The target is the Ylxp-like protein from Clostridium, or possibly one domain of it: MIIGTAEIVIRISWANSLKEKRMVSRSILAKIKNKFNISVAEIENMDEHKKLTIGLCCVSNSTNKSNEIINEVINFIYDNTEGEVIDVFTEIL

The starting antibody Fv, numbered sequentially along each chain, was: VH: DVKLQESGGGLVQPGGSLKLSCAASGFTFSDYAMSWVRQTPEKRLEWVAYINRAGDTTYYPDTVKGRFTISRDNAKNTLYLQMNSLKEDTAMYYCARGSSPKFPSGVMDVWGAGTTVTVSS VL: DIQMTQSPSSLSASLGGKVTITCKASQDIFQYLAWYQHKPGKGPRLLIHYTRVLRPGIPSRFSGSGSGRDYSFSISNLEPEDIATYYCLQYLDGYTFGGGTKLEIK

Folding the sequences together gives this model.
């Protein structure tokens, strides 16, 4: 069993409250869940309204497939987020 | 200030051995994976060794496997490269830190200024 | 082993101009690609990782793009401090650097 993981950090420079951040967070998380069969959530920086940290994981039978899925989700985030992606970390377990 | 300083380079005869050191400061050394990368006289960059933060997992390219040994002393904040059976290994040797304590595989973000190894008769 | 082919090997450009450097991988690397700047007497400096993510403090005039096997790196509004050699790095499986591109400002 191969587990692909990623952490994506998004800056939302216009957000002035946690309510505004949660709006962005809920929107992108819902879009990801609707398109991909993966586990995804906000995982860090819960108290920072200008910073959204998304964690994700997927299960597959190969490292190539895990990297493909991770790459597709990250590119989807780039295309569908209202913030700026400022960091990406990945790990295959 | 995050800083890496290599030492131990020099002139060595073919078939000889040399041990490089890299002193780390300004960060929690034991949290980071580390690598050695060399620049050949032709200005090519070549990765030559990797070690995880605990020191129990290492990787090498085929060009140096069996001849080079990477190690670390987390209590002394020092990375090492033991180089044996030297041959076409003339280069500037850099130590480099992995970019994230959470994600031990990844890019190298902090590099030293390098130490020169020359293999000649 | 993953091979990286970087081009051109050298180039010359005017201050304020724009340059583009390319790297081609021997297989899909899923955007696990970084760009380094290297000046004599110093260690390489990481500019970009995961194809297009700038390191903190790197000016936005540096950019990266690409997917699959084909990747590009650009510098706009060239400044004298950009004189350096630039390398791509794949980090999907092991580490493979491109052959480097020496940039001169005329």
């Amino acid at each position: 069993m191969i587990i692909g993981t990623a952490e994506i950090v998004i800056r939302i420079s216009w957000a002035n409250s946690l309510k505004e951040k949660r709006m962005v967070s809920r929107s992108i998380l819902a879009k990801i869940k609707n398109k991909f069969n993966i586990s995804v959530a906000e995982i860090e920086n819960m108290d920072e309204h200008k910073k959204l940290t998304i964690g994700l994981c997927c299960v597959s039978n190969s490292t190539n497939k895990s990297n493909e899925i991770i790459n597709e989700v990250i590119n989807f985030i780039y295309d569908n987020t209202e913030g700026e992606v400022i960091d990406v970390f990945t790990e295959i377990l | 200030d995050v800083k890496l300083q290599e030492s131990g380079g020099g002139l060595v005869q073919p078939g000889g051995s040399l041990k490089l050191s890299c002193a780390a400061s300004g960060f929690t050394f034991s949290d980071y994976a580390m690598s050695w990368v060399r620049q050949t006289p032709e200005k090519r960059l070549e990765w030559v060794a990797y070690i995880n933060r605990a020191g129990d997992t290492t990787y090498y390219p085929d060009t140096v496997k069996g001849r080079f040994t990477i190690s670390r002393d987390n209590a002394k904040n020092t990375l090492y490269l033991q180089m044996n059976s030297l041959k076409e290994d003339t280069a500037m040797y850099y130590c480099a830190r992995g970019s994230s304590p959470k994600f031990p595989s990844g890019v190298m973000d902090v590099w030293g200024a390098g130490t020169t190894v020359t293999v000649s008769s | 082993d993953i091979q990286m082919t970087q081009s051109p090997s050298s180039l010359s450009a005017s201050l304020g101009g724009k340059v583009t450097i390319t790297c081609k991988a021997s297989q899909d690397i899923f955007q696990y690609l970084a760009w380094y700047q290297h000046k004599p007497g110093k260690g390489p400096r990481l500019l970009i990782h995961y194809t297009r993510v700038l390191r903190p403090g790197i000016p936005s005039r540096f950019s990266g793009s690409g997917s699959g096997r084909d990747y590009s790196f650009s510098i706009s509004n060239l400044e004298p401090e950009d004189i350096a050699t630039y390398y791509c790095l794949q980090y999907l499986d092991g580490y493979t650097f491109g052959g480097g591109t020496k940039l001169e400002i005329k």

Every structure and outcome here was predicted by a model, and none has been tested experimentally.

The first step combined light Tyr32 to His, Tyr50 to Ile and Val53 to Tyr. Light Tyr32 had hydrogen-bonded to target Asn67 and Thr90, light Tyr50 had bonded to target Asn71 and rested on Ile74 and Val88, and light Val53 had also touched Val88. The result was a large predicted loss. The model could not place this variant reliably, and no single substitution could be blamed. The starting design remained the running best.

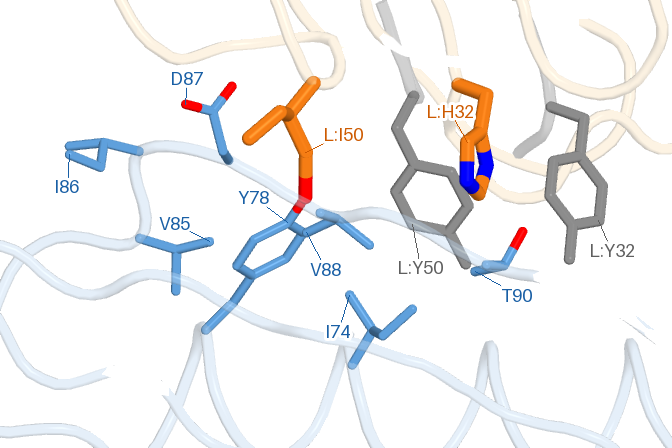
Light Tyr32 to His and Tyr50 to Ile near target Ile74, Val88 and Thr90, with old side chains gray, new ones orange and target residues blue. Each close-up shows one of several predicted models, with close polar atoms joined by dashes; the text follows the consensus of the predictions, so the two can differ.

Heavy Lys102 to Asn replaced a CDR-H3 residue that formed salt bridges with target Glu7 and Glu44. This was predicted to diminish binding and was dropped. The asparagine bonded to target Glu91 instead, while heavy Ser100 and Phe103 came away from target Phe89. A positive charge between the two glutamates probably anchored the loop.

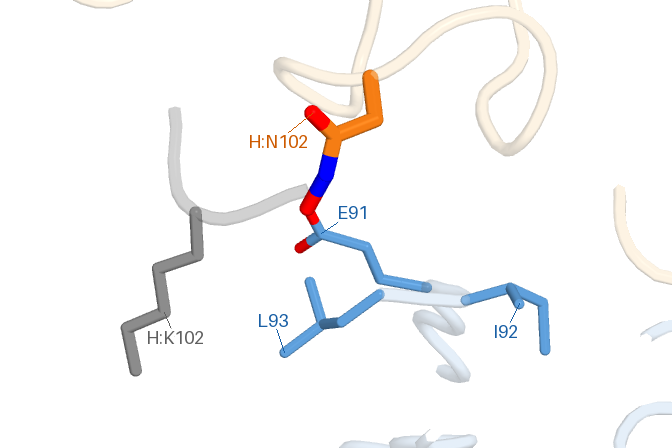
Heavy Lys102 to Asn near target Glu91, Ile92 and Leu93, with the old binder superimposed on the new pose.

Next came heavy Val107 to Phe, at a CDR-H3 position with no consistent hold on the target. The variant was predicted to bind more tightly and became the running best. The new ring lay against target Phe89, suggesting that it bridged a gap too wide for valine.

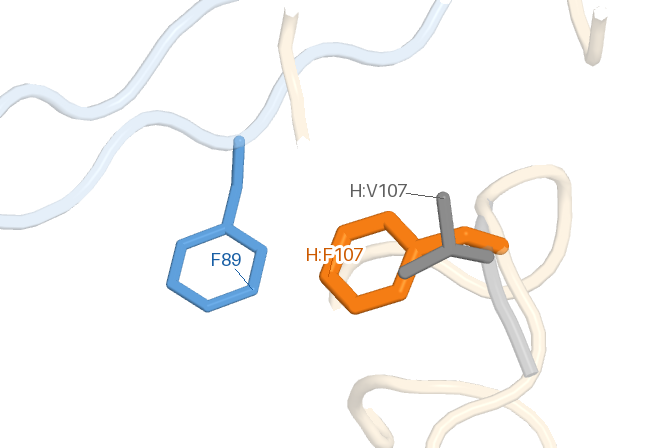
Heavy Val107 to Phe beside target Phe89.

Light Val53, in CDR-L2, sat against target Ile86 and Val88 when the next step changed it to Met. By the model, this design was less likely to bind, and valine stayed. Methionine touched more of the target, reaching Tyr78 and Val85 through Val88, so contacts alone did not explain the loss. A long, flexible side chain may have been costly to fit there.

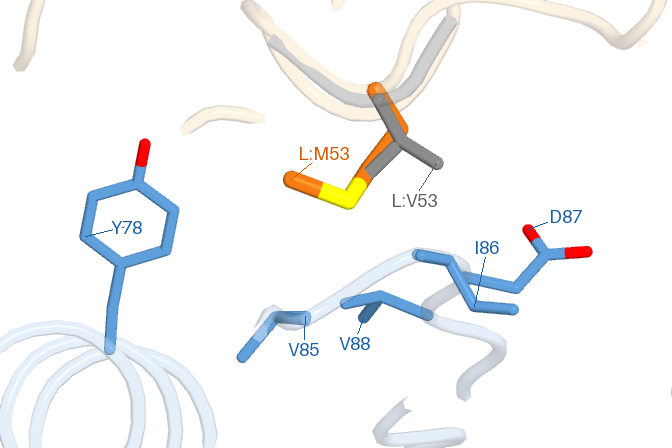
Light Val53 to Met with target Tyr78 and Val85 through Val88.

Light Tyr50 to Val altered the CDR-L2 residue that bonded to target Asn71 and covered Ile74 and Val88. A large predicted loss ruled it out. Valine kept only the Val88 contact, and heavy Ser105 lost its bonds to target Glu91, although light Arg52 found target Asn75 and Asp79. Tyrosine probably suited this spot because its ring spanned the hydrophobic patch while its hydroxyl could meet the asparagine.

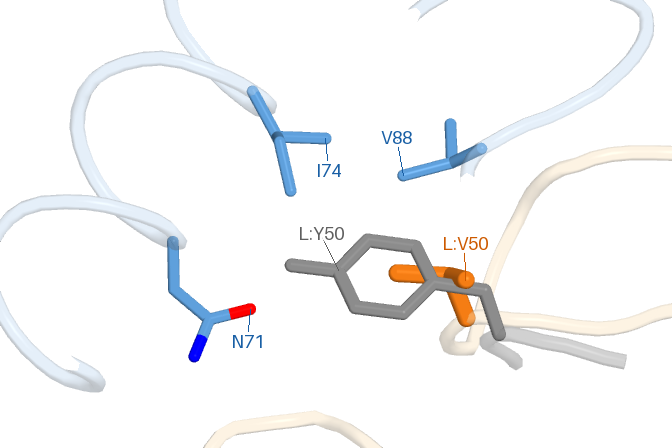
Light Tyr50 to Val with target Asn71, Ile74 and Val88.

Nearby, light Arg52 leaned on target Tyr78, and the following step changed it to Tyr. The variant was predicted to bind far more weakly and was discarded. The new ring made no lasting contact, the pose shifted, and heavy Pro104 and Ser105 left target Glu91. Arginine can lie flat on an aromatic ring, and that pairing may have helped orient the whole antibody.

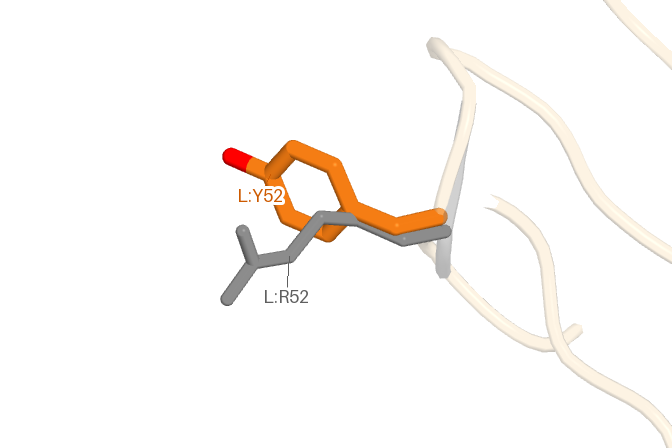
Light Arg52 to Tyr, with the old binder superimposed on the new pose and no target residue near enough to draw.

Heavy Pro104 to Asn changed a CDR-H3 residue resting on target Glu91. Predicted binding held about level, so proline stayed. The asparagine's backbone bonded to Glu91, but heavy Ser105 gave up its own bonds there and heavy Phe103 left target Thr90. The gain and losses appeared to cancel.

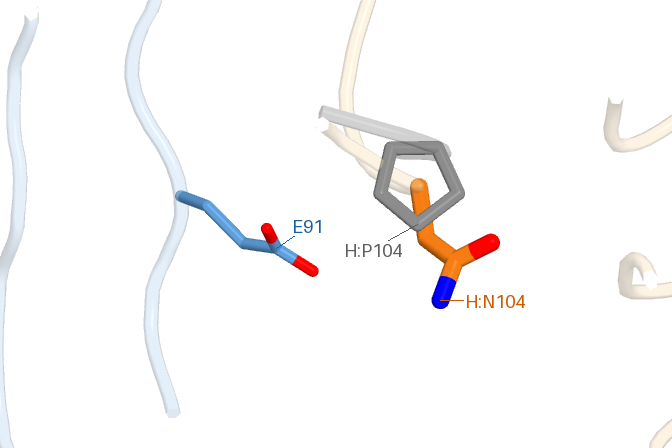
Heavy Pro104 to Asn beside target Glu91.

Light Phe30 to Gln replaced a CDR-L1 ring that lay across target Asn64, Asn67, Glu68 and Asn71, with a backbone hydrogen bond to Asn71. This was predicted to diminish binding sharply and was not kept. No trustworthy pose emerged. Although this helical surface was polar, it apparently needed a broad, flat partner more than a flexible amide.

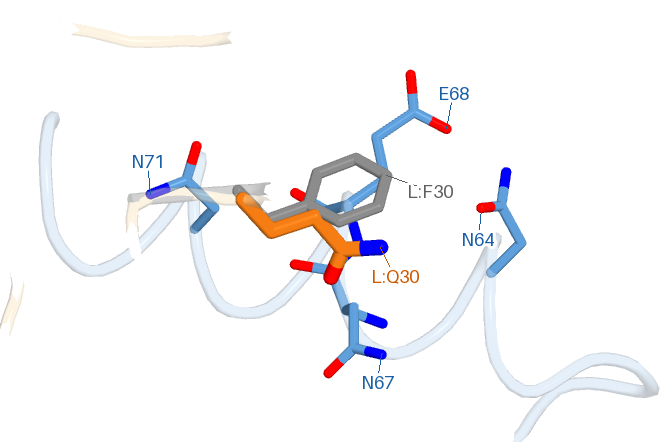
Light Phe30 to Gln, superimposed on the earlier pose, with target Asn64, Asn67, Glu68 and Asn71.

In the same loop, light Tyr32 to Gln changed the residue that touched and bonded to target Asn67 and Thr90. The model gave a predicted gain, making this the running best. Glutamine retained only the bond to Asn67. Meanwhile light His49, in the framework, went from bonding with target Asp87 to resting against it, and light Val53 reached target Val85. The contacts offered no clear explanation, though a slimmer side chain may have let its neighbours settle.

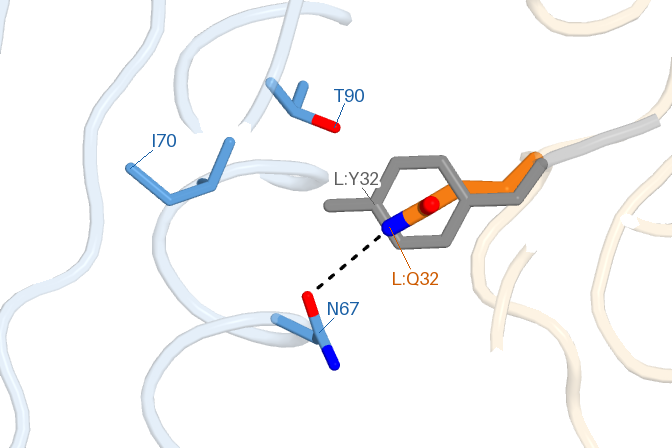
Light Tyr32 to Gln with target Asn67, Ile70 and Thr90.

The next step joined light Phe30 to Leu, Val53 to Ile and Leu54 to Gln. The phenylalanine had covered the target helix, the valine had met target Val85 and Ile86, and the leucine had grazed Ile86. By the model, the variant was much less likely to bind, and it was set aside. Light Leu30 no longer reached target Asn64, light Ile53 added target Val88, and light Gln54 made no stable contact. Losing the ring was a plausible cause, but this step did not isolate it.

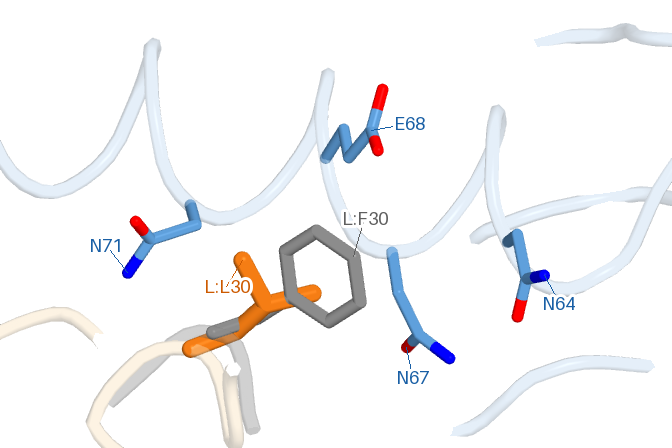
Light Phe30 to Leu with target Asn64, Asn67, Glu68 and Asn71.

Heavy Arg53 to Lys involved a CDR-H2 residue that stood clear of the target. Predicted binding was essentially unchanged, and arginine remained. Lysine also stayed clear, as might be expected of a conservative swap outside the interface.

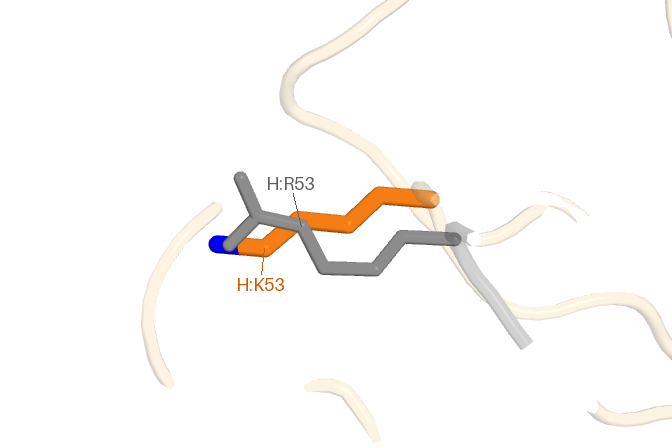
Heavy Arg53 to Lys, with no target residue near enough to draw.

Heavy Pro104 to Glu, heavy Asp109 to Ala and light Leu92 to Val were then made together. The proline had rested on target Glu91, the aspartate had no regular partner on the target, and the leucine, in CDR-L3, had pressed on target Asn67. The combination was predicted to boost binding, and all three entered the running best. Heavy Glu104 bonded to Glu91 through its backbone, heavy Ala109 remained out of contact, and light Val92 only brushed Asn67. Light His49 also regained its bond to target Asp87. Unlike the earlier asparagine variant, this one kept the heavy Ser105 bonds, which may have helped, but no substitution could be credited alone.

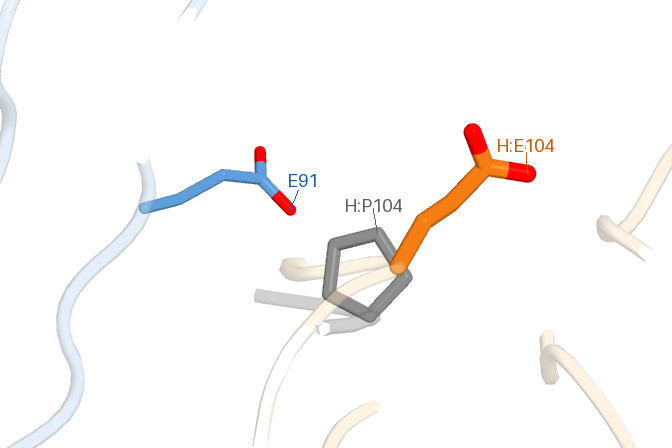
Heavy Pro104 to Glu beside target Glu91.

Another step combined heavy Phe103 to Ala, heavy Ser105 to Ile and light Gln31 to Ile. The phenylalanine had lain on target Glu7, Phe89 and Glu91, the serine had bonded to Glu91, and the glutamine to target Asn71 and Asn75. The predicted loss was large, and none was kept. Heavy Ala103 and Ile105 scarcely reached the target, while light Ile31 touched Asn71 without bonding. Removing a large ring and both polar side chains probably weakened the grip of both chains, in unknown proportions.

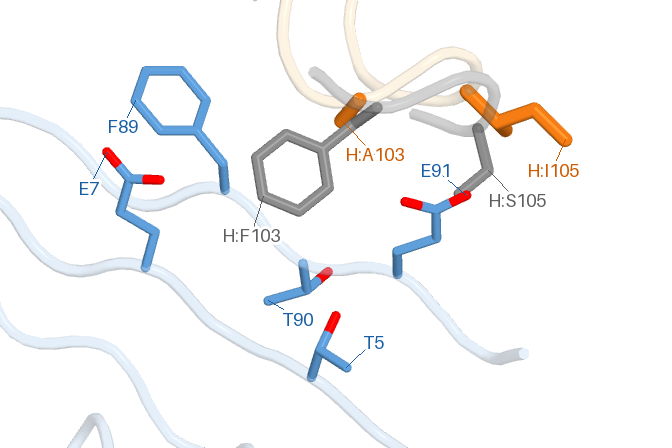
Heavy Phe103 to Ala and Ser105 to Ile with target Glu7, Phe89, Thr90 and Glu91.

Light Phe30 to Tyr returned to the ring lying along the target helix from Asn64 to Asn71. The variant was predicted to bind about as well, and phenylalanine stayed. Tyrosine reproduced the same contacts, including the backbone bond, suggesting that the ring did the work and the hydroxyl added little.

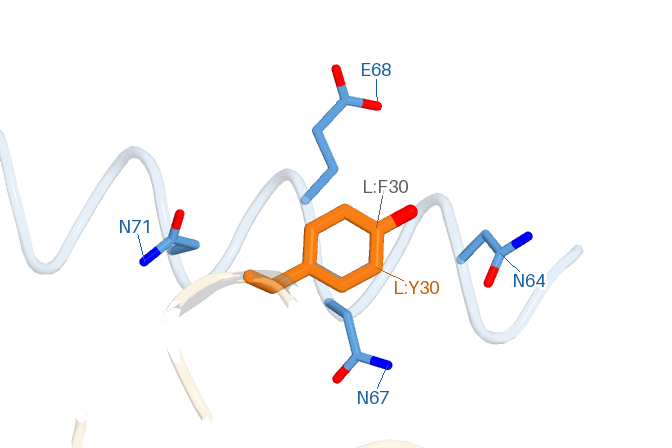
Light Phe30 to Tyr with target Asn64, Asn67, Glu68 and Asn71.

Light Phe30 to Arg placed a positive charge where that ring had touched target Glu68 and the surrounding asparagines. It was predicted to bind much more weakly and was dropped. Arginine touched only Asn67, with no salt bridge to Glu68, and heavy Glu104 and Ser105 lost their bonds to target Glu91. Every nonaromatic residue tried here appeared in a much weaker prediction, pointing to a need for the ring's shape.

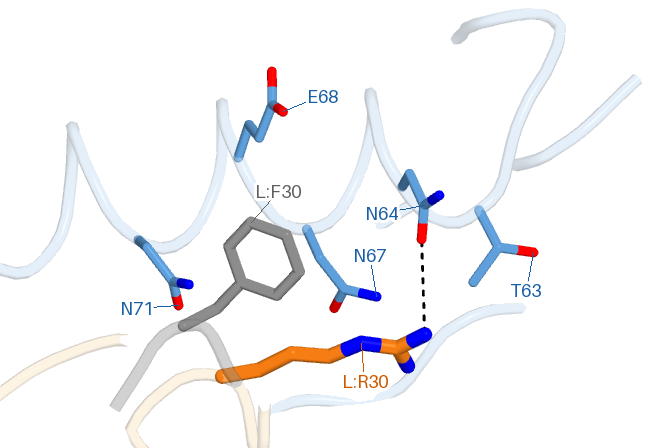
Light Phe30 to Arg with target Thr63, Asn64, Asn67, Glu68 and Asn71.

Heavy Ser99 to Asn enlarged a CDR-H3 residue touching target Phe89. There was no clear predicted change, so serine remained. Asparagine kept that contact while heavy Phe107 lost its own, perhaps because the two competed for space.

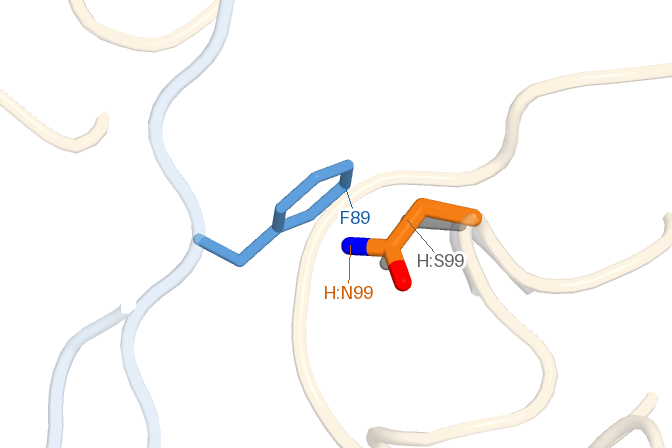
Heavy Ser99 to Asn beside target Phe89.

Light Val53 to Ile, this time alone, extended a side chain resting on target Val88. Predicted binding stayed much the same, and valine was retained. Isoleucine also reached target Val85 and Ile86, but as with methionine, wider contact brought no benefit. Its neutrality suggested that the earlier loss involving this substitution came from the changes at light 30 or 54.

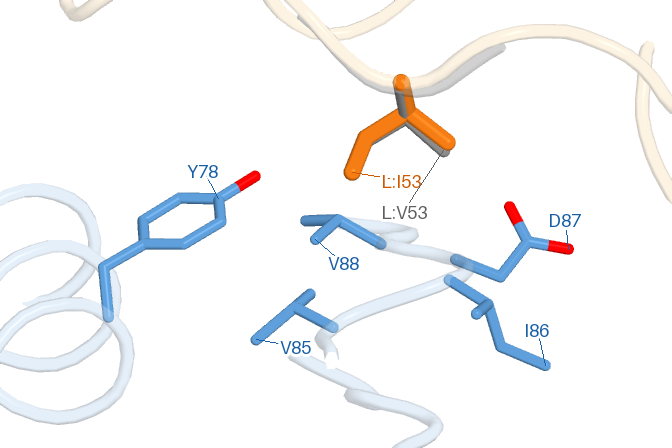
Light Val53 to Ile with target Tyr78 and Val85 through Val88.

The best design overall carried heavy Pro104 to Glu, Val107 to Phe and Asp109 to Ala, with light Tyr32 to Gln and Leu92 to Val. It had a confidently modelled interface and was predicted to bind far more tightly than the start: VH: DVKLQESGGGLVQPGGSLKLSCAASGFTFSDYAMSWVRQTPEKRLEWVAYINRAGDTTYYPDTVKGRFTISRDNAKNTLYLQMNSLKEDTAMYYCARGSSPKFESGFMAVWGAGTTVTVSS VL: DIQMTQSPSSLSASLGGKVTITCKASQDIFQQLAWYQHKPGKGPRLLIHYTRVLRPGIPSRFSGSGSGRDYSFSISNLEPEDIATYYCLQYVDGYTFGGGTKLEIK

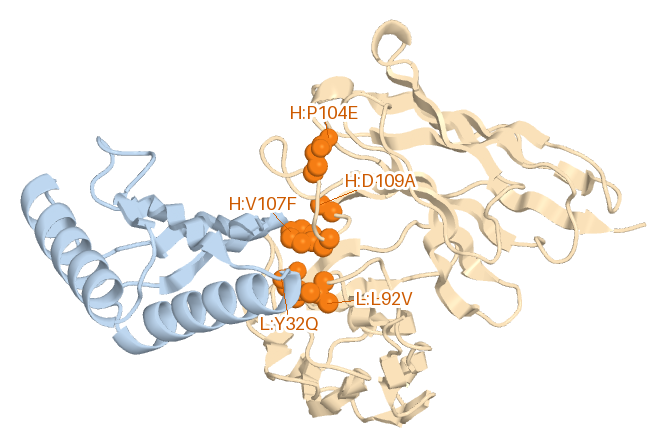
The final complex, with the target pale blue, the binder pale orange and the substituted side chains as orange spheres.

On the target's strands, the predictions favor aromatic rings at heavy 103 and 107 against Phe89, a positive charge at heavy 102 for Glu7 and the loop residue Glu44, and hydrogen bonds from heavy 104 and 105 to Glu91. Along the helix, they favor Phe or Tyr at light 30 and amides at light 31 and 32 for the target's asparagines. Between helix and strand, they favor tyrosine at light 50 over target Ile74 and Val88, arginine at light 52 against Tyr78, and a compact, branched hydrophobic residue at light 53, with light His49 bonding to Asp87 and Val88. The support for heavy 103 and 105 and light 31 and 49 is less direct, since none was changed alone. The predictions argue against removing the ring at light 30 or 50, neutralizing heavy 102, replacing light Arg52 with tyrosine, or lengthening light 53 merely to touch more of the target.